# Mutating a minibinder against an HTH cro/C1-type protein

The starting design was a helical minibinder of 90 residues, modelled against an HTH cro/C1-type domain-containing protein from Gammaproteobacteria. All structures and outcomes here were computed rather than measured, so any effect on binding is a prediction.

Starting design: HWLDRIIRAIERLIRRVRDERLRRLLERALEAARRAREAVESGSPLAGDRMDEFLARMLAAQSEASRLGDPRVMYTLGVLMVRASKEFSQ

Target: MKGFFPVQCTTTLHKIGLLVKEARLRLSIRQVDLAEQADISLRAVRHIEAGNAEGVSLRDFMMALFTLGITDRVFQSLNEDPAFTSRFLDTAGDKRVRLPKSRSEDF

Co-folded model of the target and the binder:
């Protein structure tokens, strides 16, 4: 799916890249250290931090966030989304949609 | 064995962590790591289940470290989980 990539998506990836770089620098580790520990290529780390992550696999993108422990910070709205709170599950009367992290928010 | 190194790293974290709830979560992760080591070393068919339990306890500890705003503990736990997952899958 090459060609079209909205500027809003590019801007979002740039903001995420800045958060990744800030977290890495706060820990005083090099890009090569993050790449090694996250089990991703140095090129992937460089692309993510530069905001040029359009072509980075979702796996590699998530590994960088996970290893730095900033996944919740980047996807903060998931913790507040009504689709994942028990209040909305009660009103729906059905089992909530199963997602990759389908357990309660205490996981 | 690679689980021995992970266990020692968790033990070091427990000695340094001052927050009581985080320490308890790390202690539970440590117990799960020891059960996983036993299962892996004995060739038990339950080794995968024990690893899943260990990783779940590590994720709980990482979530508490995130709530406390402790980036060093969050990173250390992330690194250990990546290493454990990689070694076990090989």
């Amino acid at each position: 799916m090459k060609g079209f990539f909205p500027v809003q998506c590019t801007t979002t990836l740039h903001k995420i890249g800045l958060l990744v770089k800030e977290a890495r620098l706060r820990l005083s580790i090099r890009q090569v250290d993050l790449a090694e520990q996250a089990d991703i290529s140095l090129r992937a780390v460089r692309h993510i931090e530069a905001g040029n992550a359009e072509g980075v696999s979702l796996r590699d993108f998530m590994m960088a966030l996970f290893t730095l422990g900033i996944t919740d910070r980047v996807f903060q709205s998931l913790n507040e989304d009504p689709a994942f709170t028990s209040r909305f599950l009660d009103t729906a009367g059905d089992k909530r949609v199963r997602l990759p992290k389908s357990r309660s928010e205490d996981f | 064995h690679w689980l021995d190194r992970i266990i020692r790293a968790i033990e070091r974290l427990i000695r340094r962590v001052r927050d009581e709830r985080l320490r308890r979560l790390l202690e539970r992760a440590l117990e799960a790591a020891r059960r996983a080591r036993e299962a892996v070393e004995s060739g038990s068919p339950l080794a995968g289940d024990r690893m899943d339990e260990f990783l779940a306890r590590m994720l709980a500890a990482q979530s508490e470290a995130s709530r406390l705003g402790d980036p060093r503990v969050m990173y250390t736990l992330g690194v250990l989980m990546v290493r454990a997952s990689k070694e076990f899958s090989q």

The binder lay against the target mainly through helix 4. Near the start of that helix, R72 hydrogen-bonded to the backbone of target L27, M74 rested against target G69, and Y75 sat among target L27, I29, Q37, T67 and L68. Binder M81 and V82, joined by L59 from helix 3, gathered around target F66, with V82 also reaching target M63. Binder V79 and R83 met target Q37, the latter through a hydrogen bond, and binder K86 formed a salt bridge with target D39.

Each variant was made from the baseline, the best design up to that point, and compared with it.

## M81W

The M81W variant ranked about level with the starting design, which remained the baseline. On helix 4, tryptophan lay against target F66 just as methionine had, and binder Q62 also came into contact with that ring. An indole offers a phenylalanine more flat surface than methionine does, but here it brought no net gain.

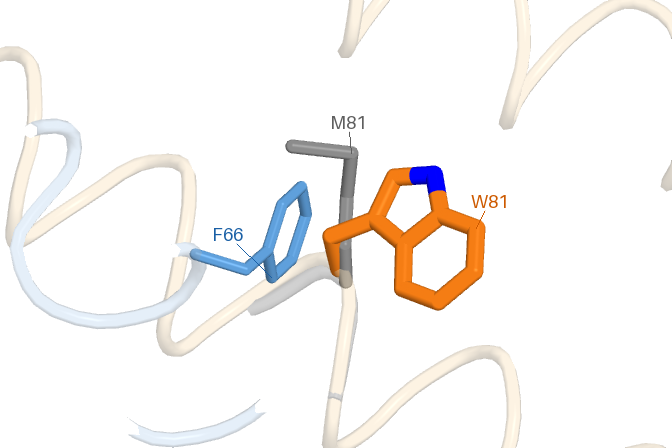
M81W beside target F66, with the old side chain in gray, the new one in orange and the target's residues in blue. Only one of the repeated predictions is pictured each time, with dashes for its possible hydrogen bonds; some don't hold up in repeat predictions, and the text doesn't count them.

## L59M

L59M made no real difference to the score and was not kept. The leucine on helix 3 had leaned on target F66, whereas the more flexible methionine found no lasting contact with the target. That leucine contact therefore seemed to contribute little.

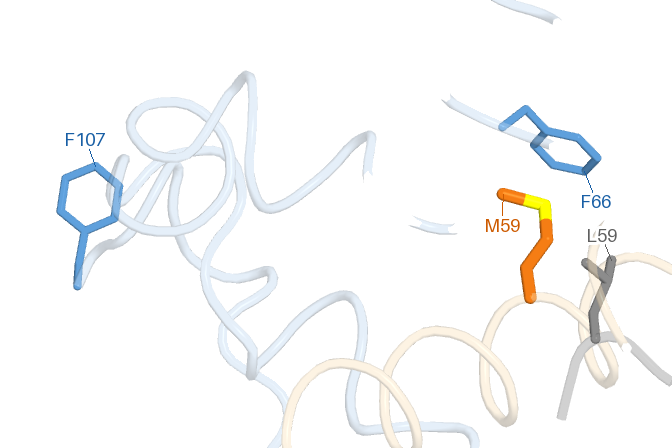
L59M with target F66 and F107.

## P71E

With P71E the design ranked better, and this variant became the baseline. The proline, early in helix 4, had only grazed target R26 and L27. Glutamate lay along R26 and formed a salt bridge with it. The likely source of the gain was this pairing of an acid with a positive charge that the proline had no means to engage.

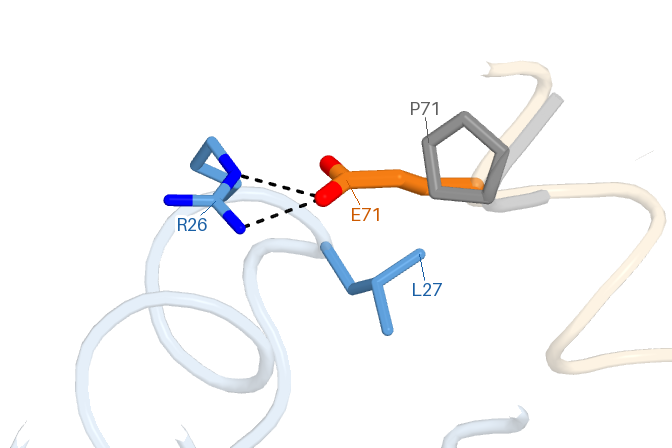
P71E with target R26 and L27.

## R72Q and R83D

The variant combining R72Q and R83D was inferior by the score, so both arginines on helix 4 stayed. Glutamine at 72 still touched target L27 but lost the hydrogen bond to its backbone. R83 only brushed target Q37 in this baseline, and the shorter aspartate made no consistent contact at all. The lost hydrogen bond was a plausible cause, as was added negative charge near an acidic part of the target, but the two mutations could not be judged separately.

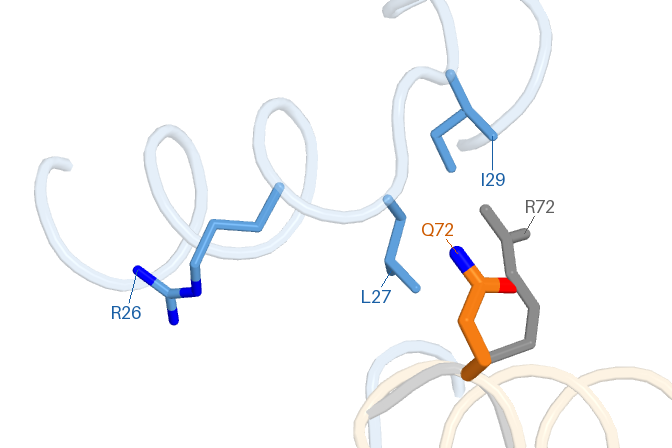
R72Q with target R26, L27 and I29.

## M74I and Y75E

Together, M74I and Y75E ranked far worse and were discarded. In the baseline, these helix 4 neighbours met target G69 (through M74) and target L27, I29, T67 and L68 (through Y75). The variant could not be placed reliably on the target, leaving no new contacts to read. A carboxylate would be poorly suited to the largely nonpolar surroundings of the tyrosine, although the branched isoleucine may also have contributed.

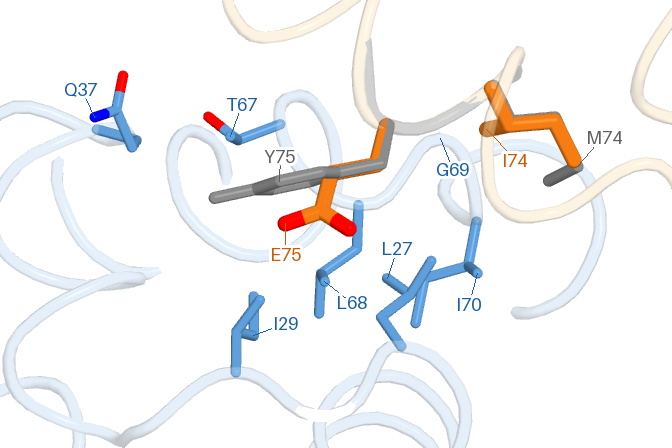
Y75E and M74I, laid onto the earlier design's pose, with target L27, I29, Q37, T67, L68 and G69.

## M81W on the P71E background

Added to the design carrying E71, M81W ranked worse, and methionine was retained. Either side chain sat against target F66, so the contacts did not explain the drop. The same mutation had been neutral in the starting design, suggesting that its effect depended on the rest of the binder.

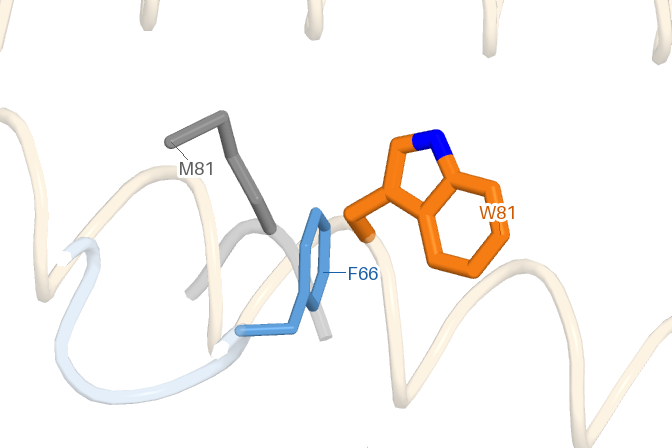
M81W next to target F66.

## R35E

The score was essentially unchanged by R35E, and the baseline stood. Binder position 35 lay on helix 2, where neither arginine nor glutamate held any contact with the target. Reversing a charge this far from the interface apparently mattered little.

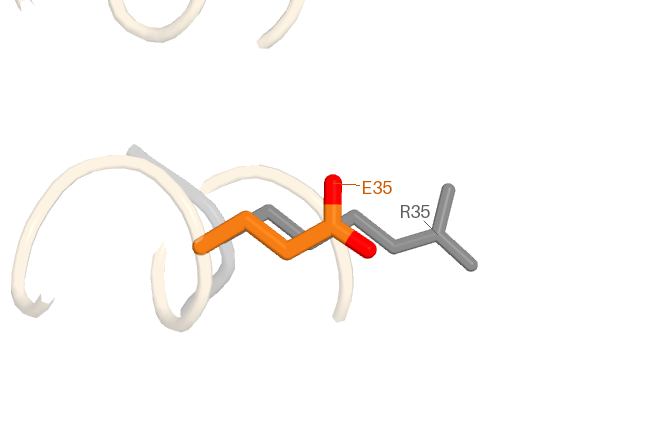
R35E, with no target residue close enough to be drawn.

## Y75F

Y75F proved far inferior by the score and was dropped. Tyrosine had nestled among target L27, I29, T67 and L68, but with phenylalanine the binder's position on the target became uncertain. The mutation removed only a hydroxyl group, so an aromatic ring alone was evidently not enough. The hydroxyl may have suited the polar rim of this site, around target D33 and Q37, but no hydrogen bond from it was identified to support that idea.

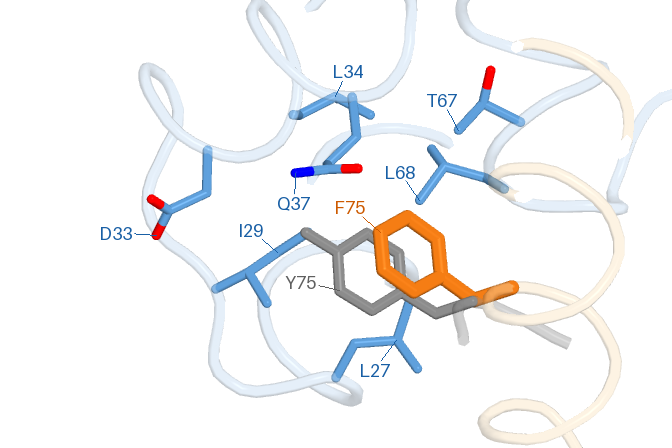
Y75F among target L27, I29, D33, L34, Q37, T67 and L68.

## R83K

R83K ranked on a par with the baseline, which kept its arginine. Both side chains made only glancing contact with target Q37 from helix 4. Lysine preserved the positive charge and much of the reach, which was probably sufficient for so light a contact.

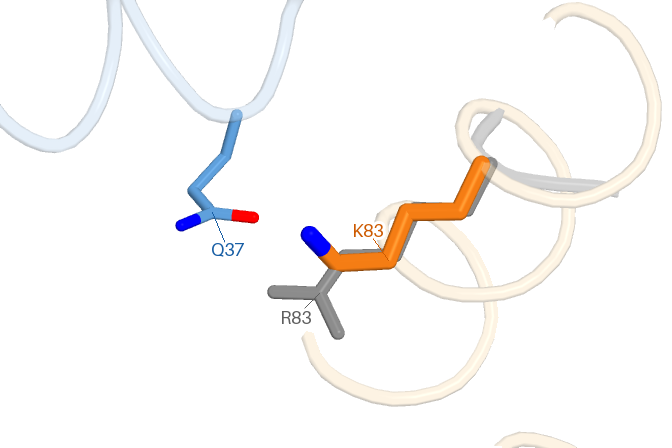
R83K beside target Q37.

## Y75R

The Y75R variant ranked far below the baseline and was set aside. The tyrosine's contacts with target L27, I29, T67 and L68 gave way to a complex with no dependable arrangement. Arginine is long and has a flat, polar tip, but its charge and flexibility presumably made it a poor substitute for a rigid ring among these side chains.

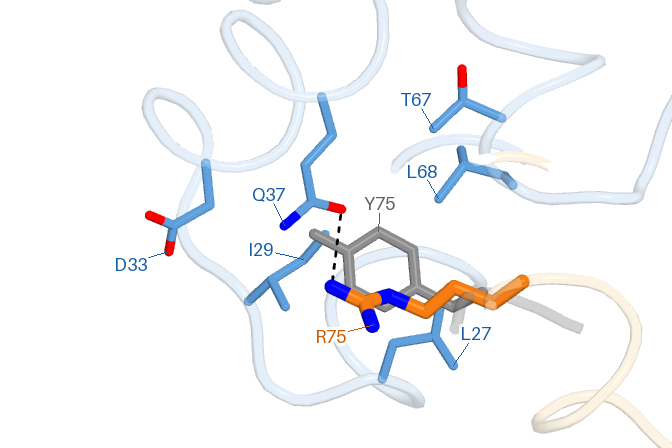
Y75R among target L27, I29, D33, Q37, T67 and L68.

## G78M and V82L

Pairing G78M with V82L gave a far worse ranking, and neither was carried forward. G78 had lain just within reach of target F66 and T67, while V82, a turn further along helix 4, fitted against target M63 and F66. No trustworthy binding position emerged for the variant. Both mutations added bulk where the helix ran close to the target, so crowding was a reasonable explanation, though either one could have been responsible.

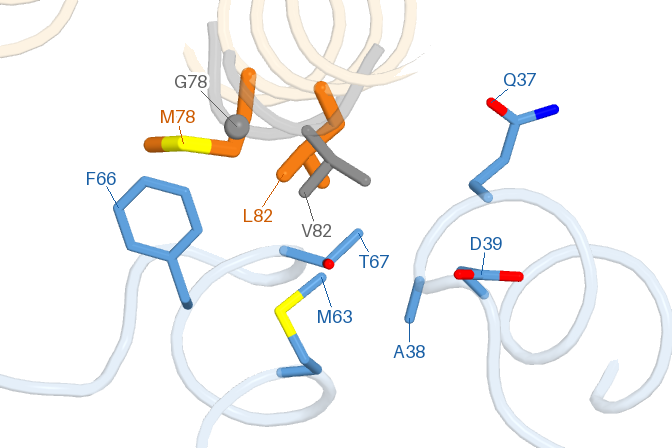
V82L and G78M with target Q37, A38, D39, M63, F66 and T67.

## M74A

M74A was superior by the score and joined P71E in the baseline. Methionine had rested against target G69, whereas alanine only skimmed target T67, L68 and G69. The binder also shifted, bringing helix 3 into play: binder Q62 now lay against G69, and binder S66 hydrogen-bonded to the backbone of that glycine.

A glycine leaves its backbone exposed to a close approach. The long methionine may have acted as a spacer there, and trimming it seems to have let other residues reach the target.

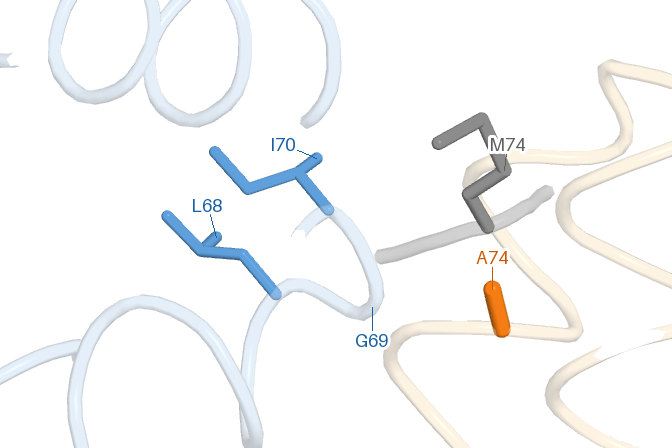
M74A with target L68, G69 and I70.

## L59F and M81W

The combination of L59F and M81W ranked better, and both mutations entered the baseline. L59 on helix 3 had by now only a faint contact with target F66, and phenylalanine made a firm one. W81 on helix 4 took over methionine's contact with the same residue, and the binder shifted again.

Two aromatic side chains may have enclosed the target's ring more fully. M81W alone had been neutral once and harmful once, but both tests preceded M74A, and L59F was never tried alone. The credit therefore belonged to the pair in this background.

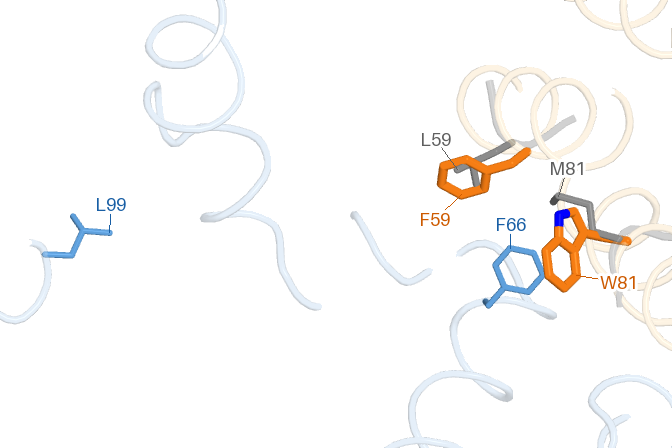
L59F and M81W with target F66 and L99.

## E71K

Reversing a charge with E71K made the design rank worse, so glutamate stayed. Lysine still lay along target R26, but the salt bridge was replaced by two positive charges close together. Taken with P71E, this suggested that the position's value came from complementary charge more than from contact alone.

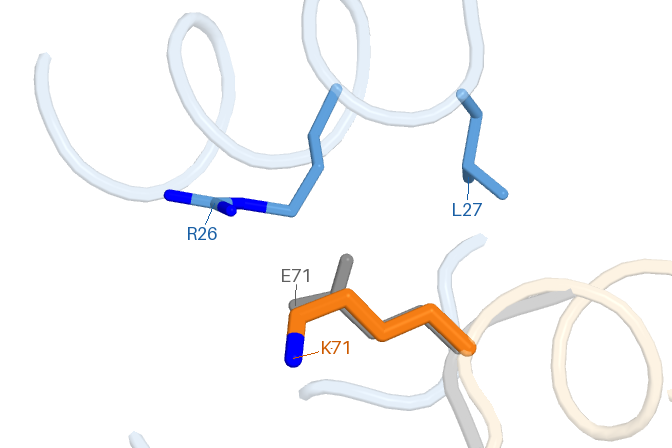
E71K with target R26 and L27.

## Y75L

By the score, Y75L was far inferior, and the tyrosine was kept. Leucine touched the same target residues, L27, I29, T67 and L68, while further along helix 4, binder R83 lost the hydrogen bond it made to target Q37 in this baseline. Reaching the same neighbours did not guarantee an equally good fit. As phenylalanine and arginine had also failed, the site appeared to need tyrosine's particular combination of shape and a neutral, polar tip.

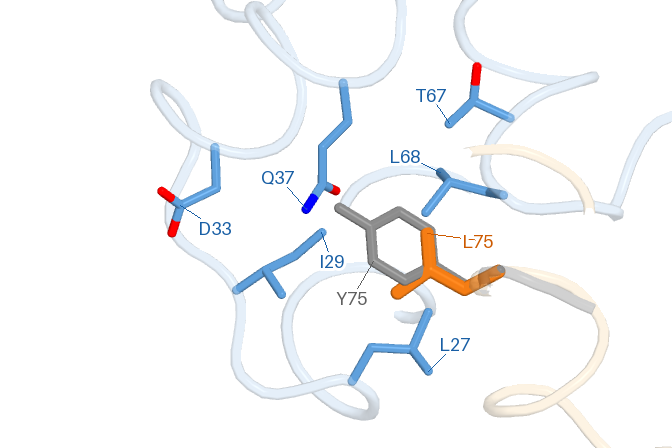
Y75L among target L27, I29, D33, Q37, T67 and L68.

## Q62V

Q62V ranked far worse and left the baseline as it was. In the current arrangement, this glutamine on helix 3 hydrogen-bonded to the backbone of target F66. Valine still contacted F66, but its short, nonpolar side chain could not form that bond. Losing it was the likeliest cause, perhaps compounded by valine's weaker preference for helices.

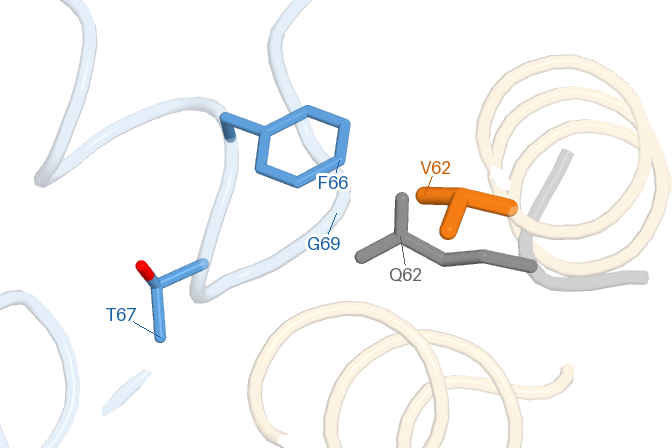
Q62V with target F66, T67 and G69.

## The final design

The best design overall carried L59F, P71E, M74A and M81W. It ranked far better than the starting design, and its interface was predicted with confidence.

Final design: HWLDRIIRAIERLIRRVRDERLRRLLERALEAARRAREAVESGSPLAGDRMDEFLARMFAAQSEASRLGDERVAYTLGVLWVRASKEFSQ

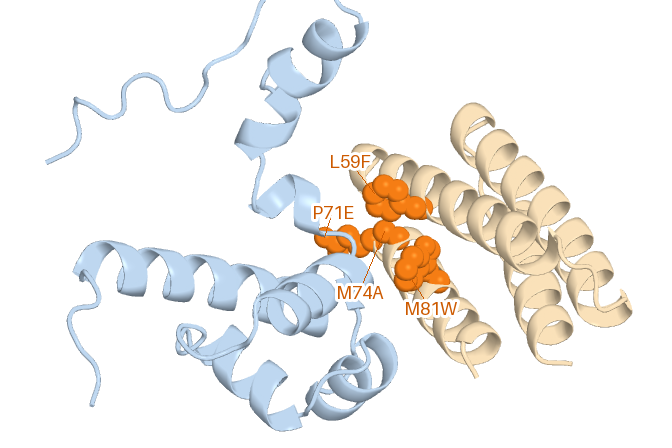
The whole final complex, with the target in pale blue, the binder in pale orange and the side chains that differ from the start as orange spheres.

## What this target wants from a binder

The predictions favored an interface carried by helix 4 and anchored by tyrosine at binder position 75, among target L27, I29, T67 and L68. Around target F66, they favored the aromatic pair F59 and W81, introduced together once position 74 was small. Alanine there, facing target G69, went with hydrogen bonds from helix 3 to the target's backbone: binder S66 to G69 and, in the final design, binder Q62 to F66.

At one end of the interface, the predictions preferred an acid at binder position 71, opposite target R26, with binder R72 bonding to the backbone of target L27. At the other, binder V79 and R83 met target Q37, binder V82 met target M63 and F66, and binder K86 paired with target D39. Lysine was tolerated at 83 in an earlier baseline, while V79, K86 and S66 were never varied.

The changes to avoid, on these predictions, were any of the tested replacements for Y75, a positive charge at 71, a short nonpolar residue at 62, added bulk at 78 and 82 together, and the joint loss of the arginines at 72 and 83.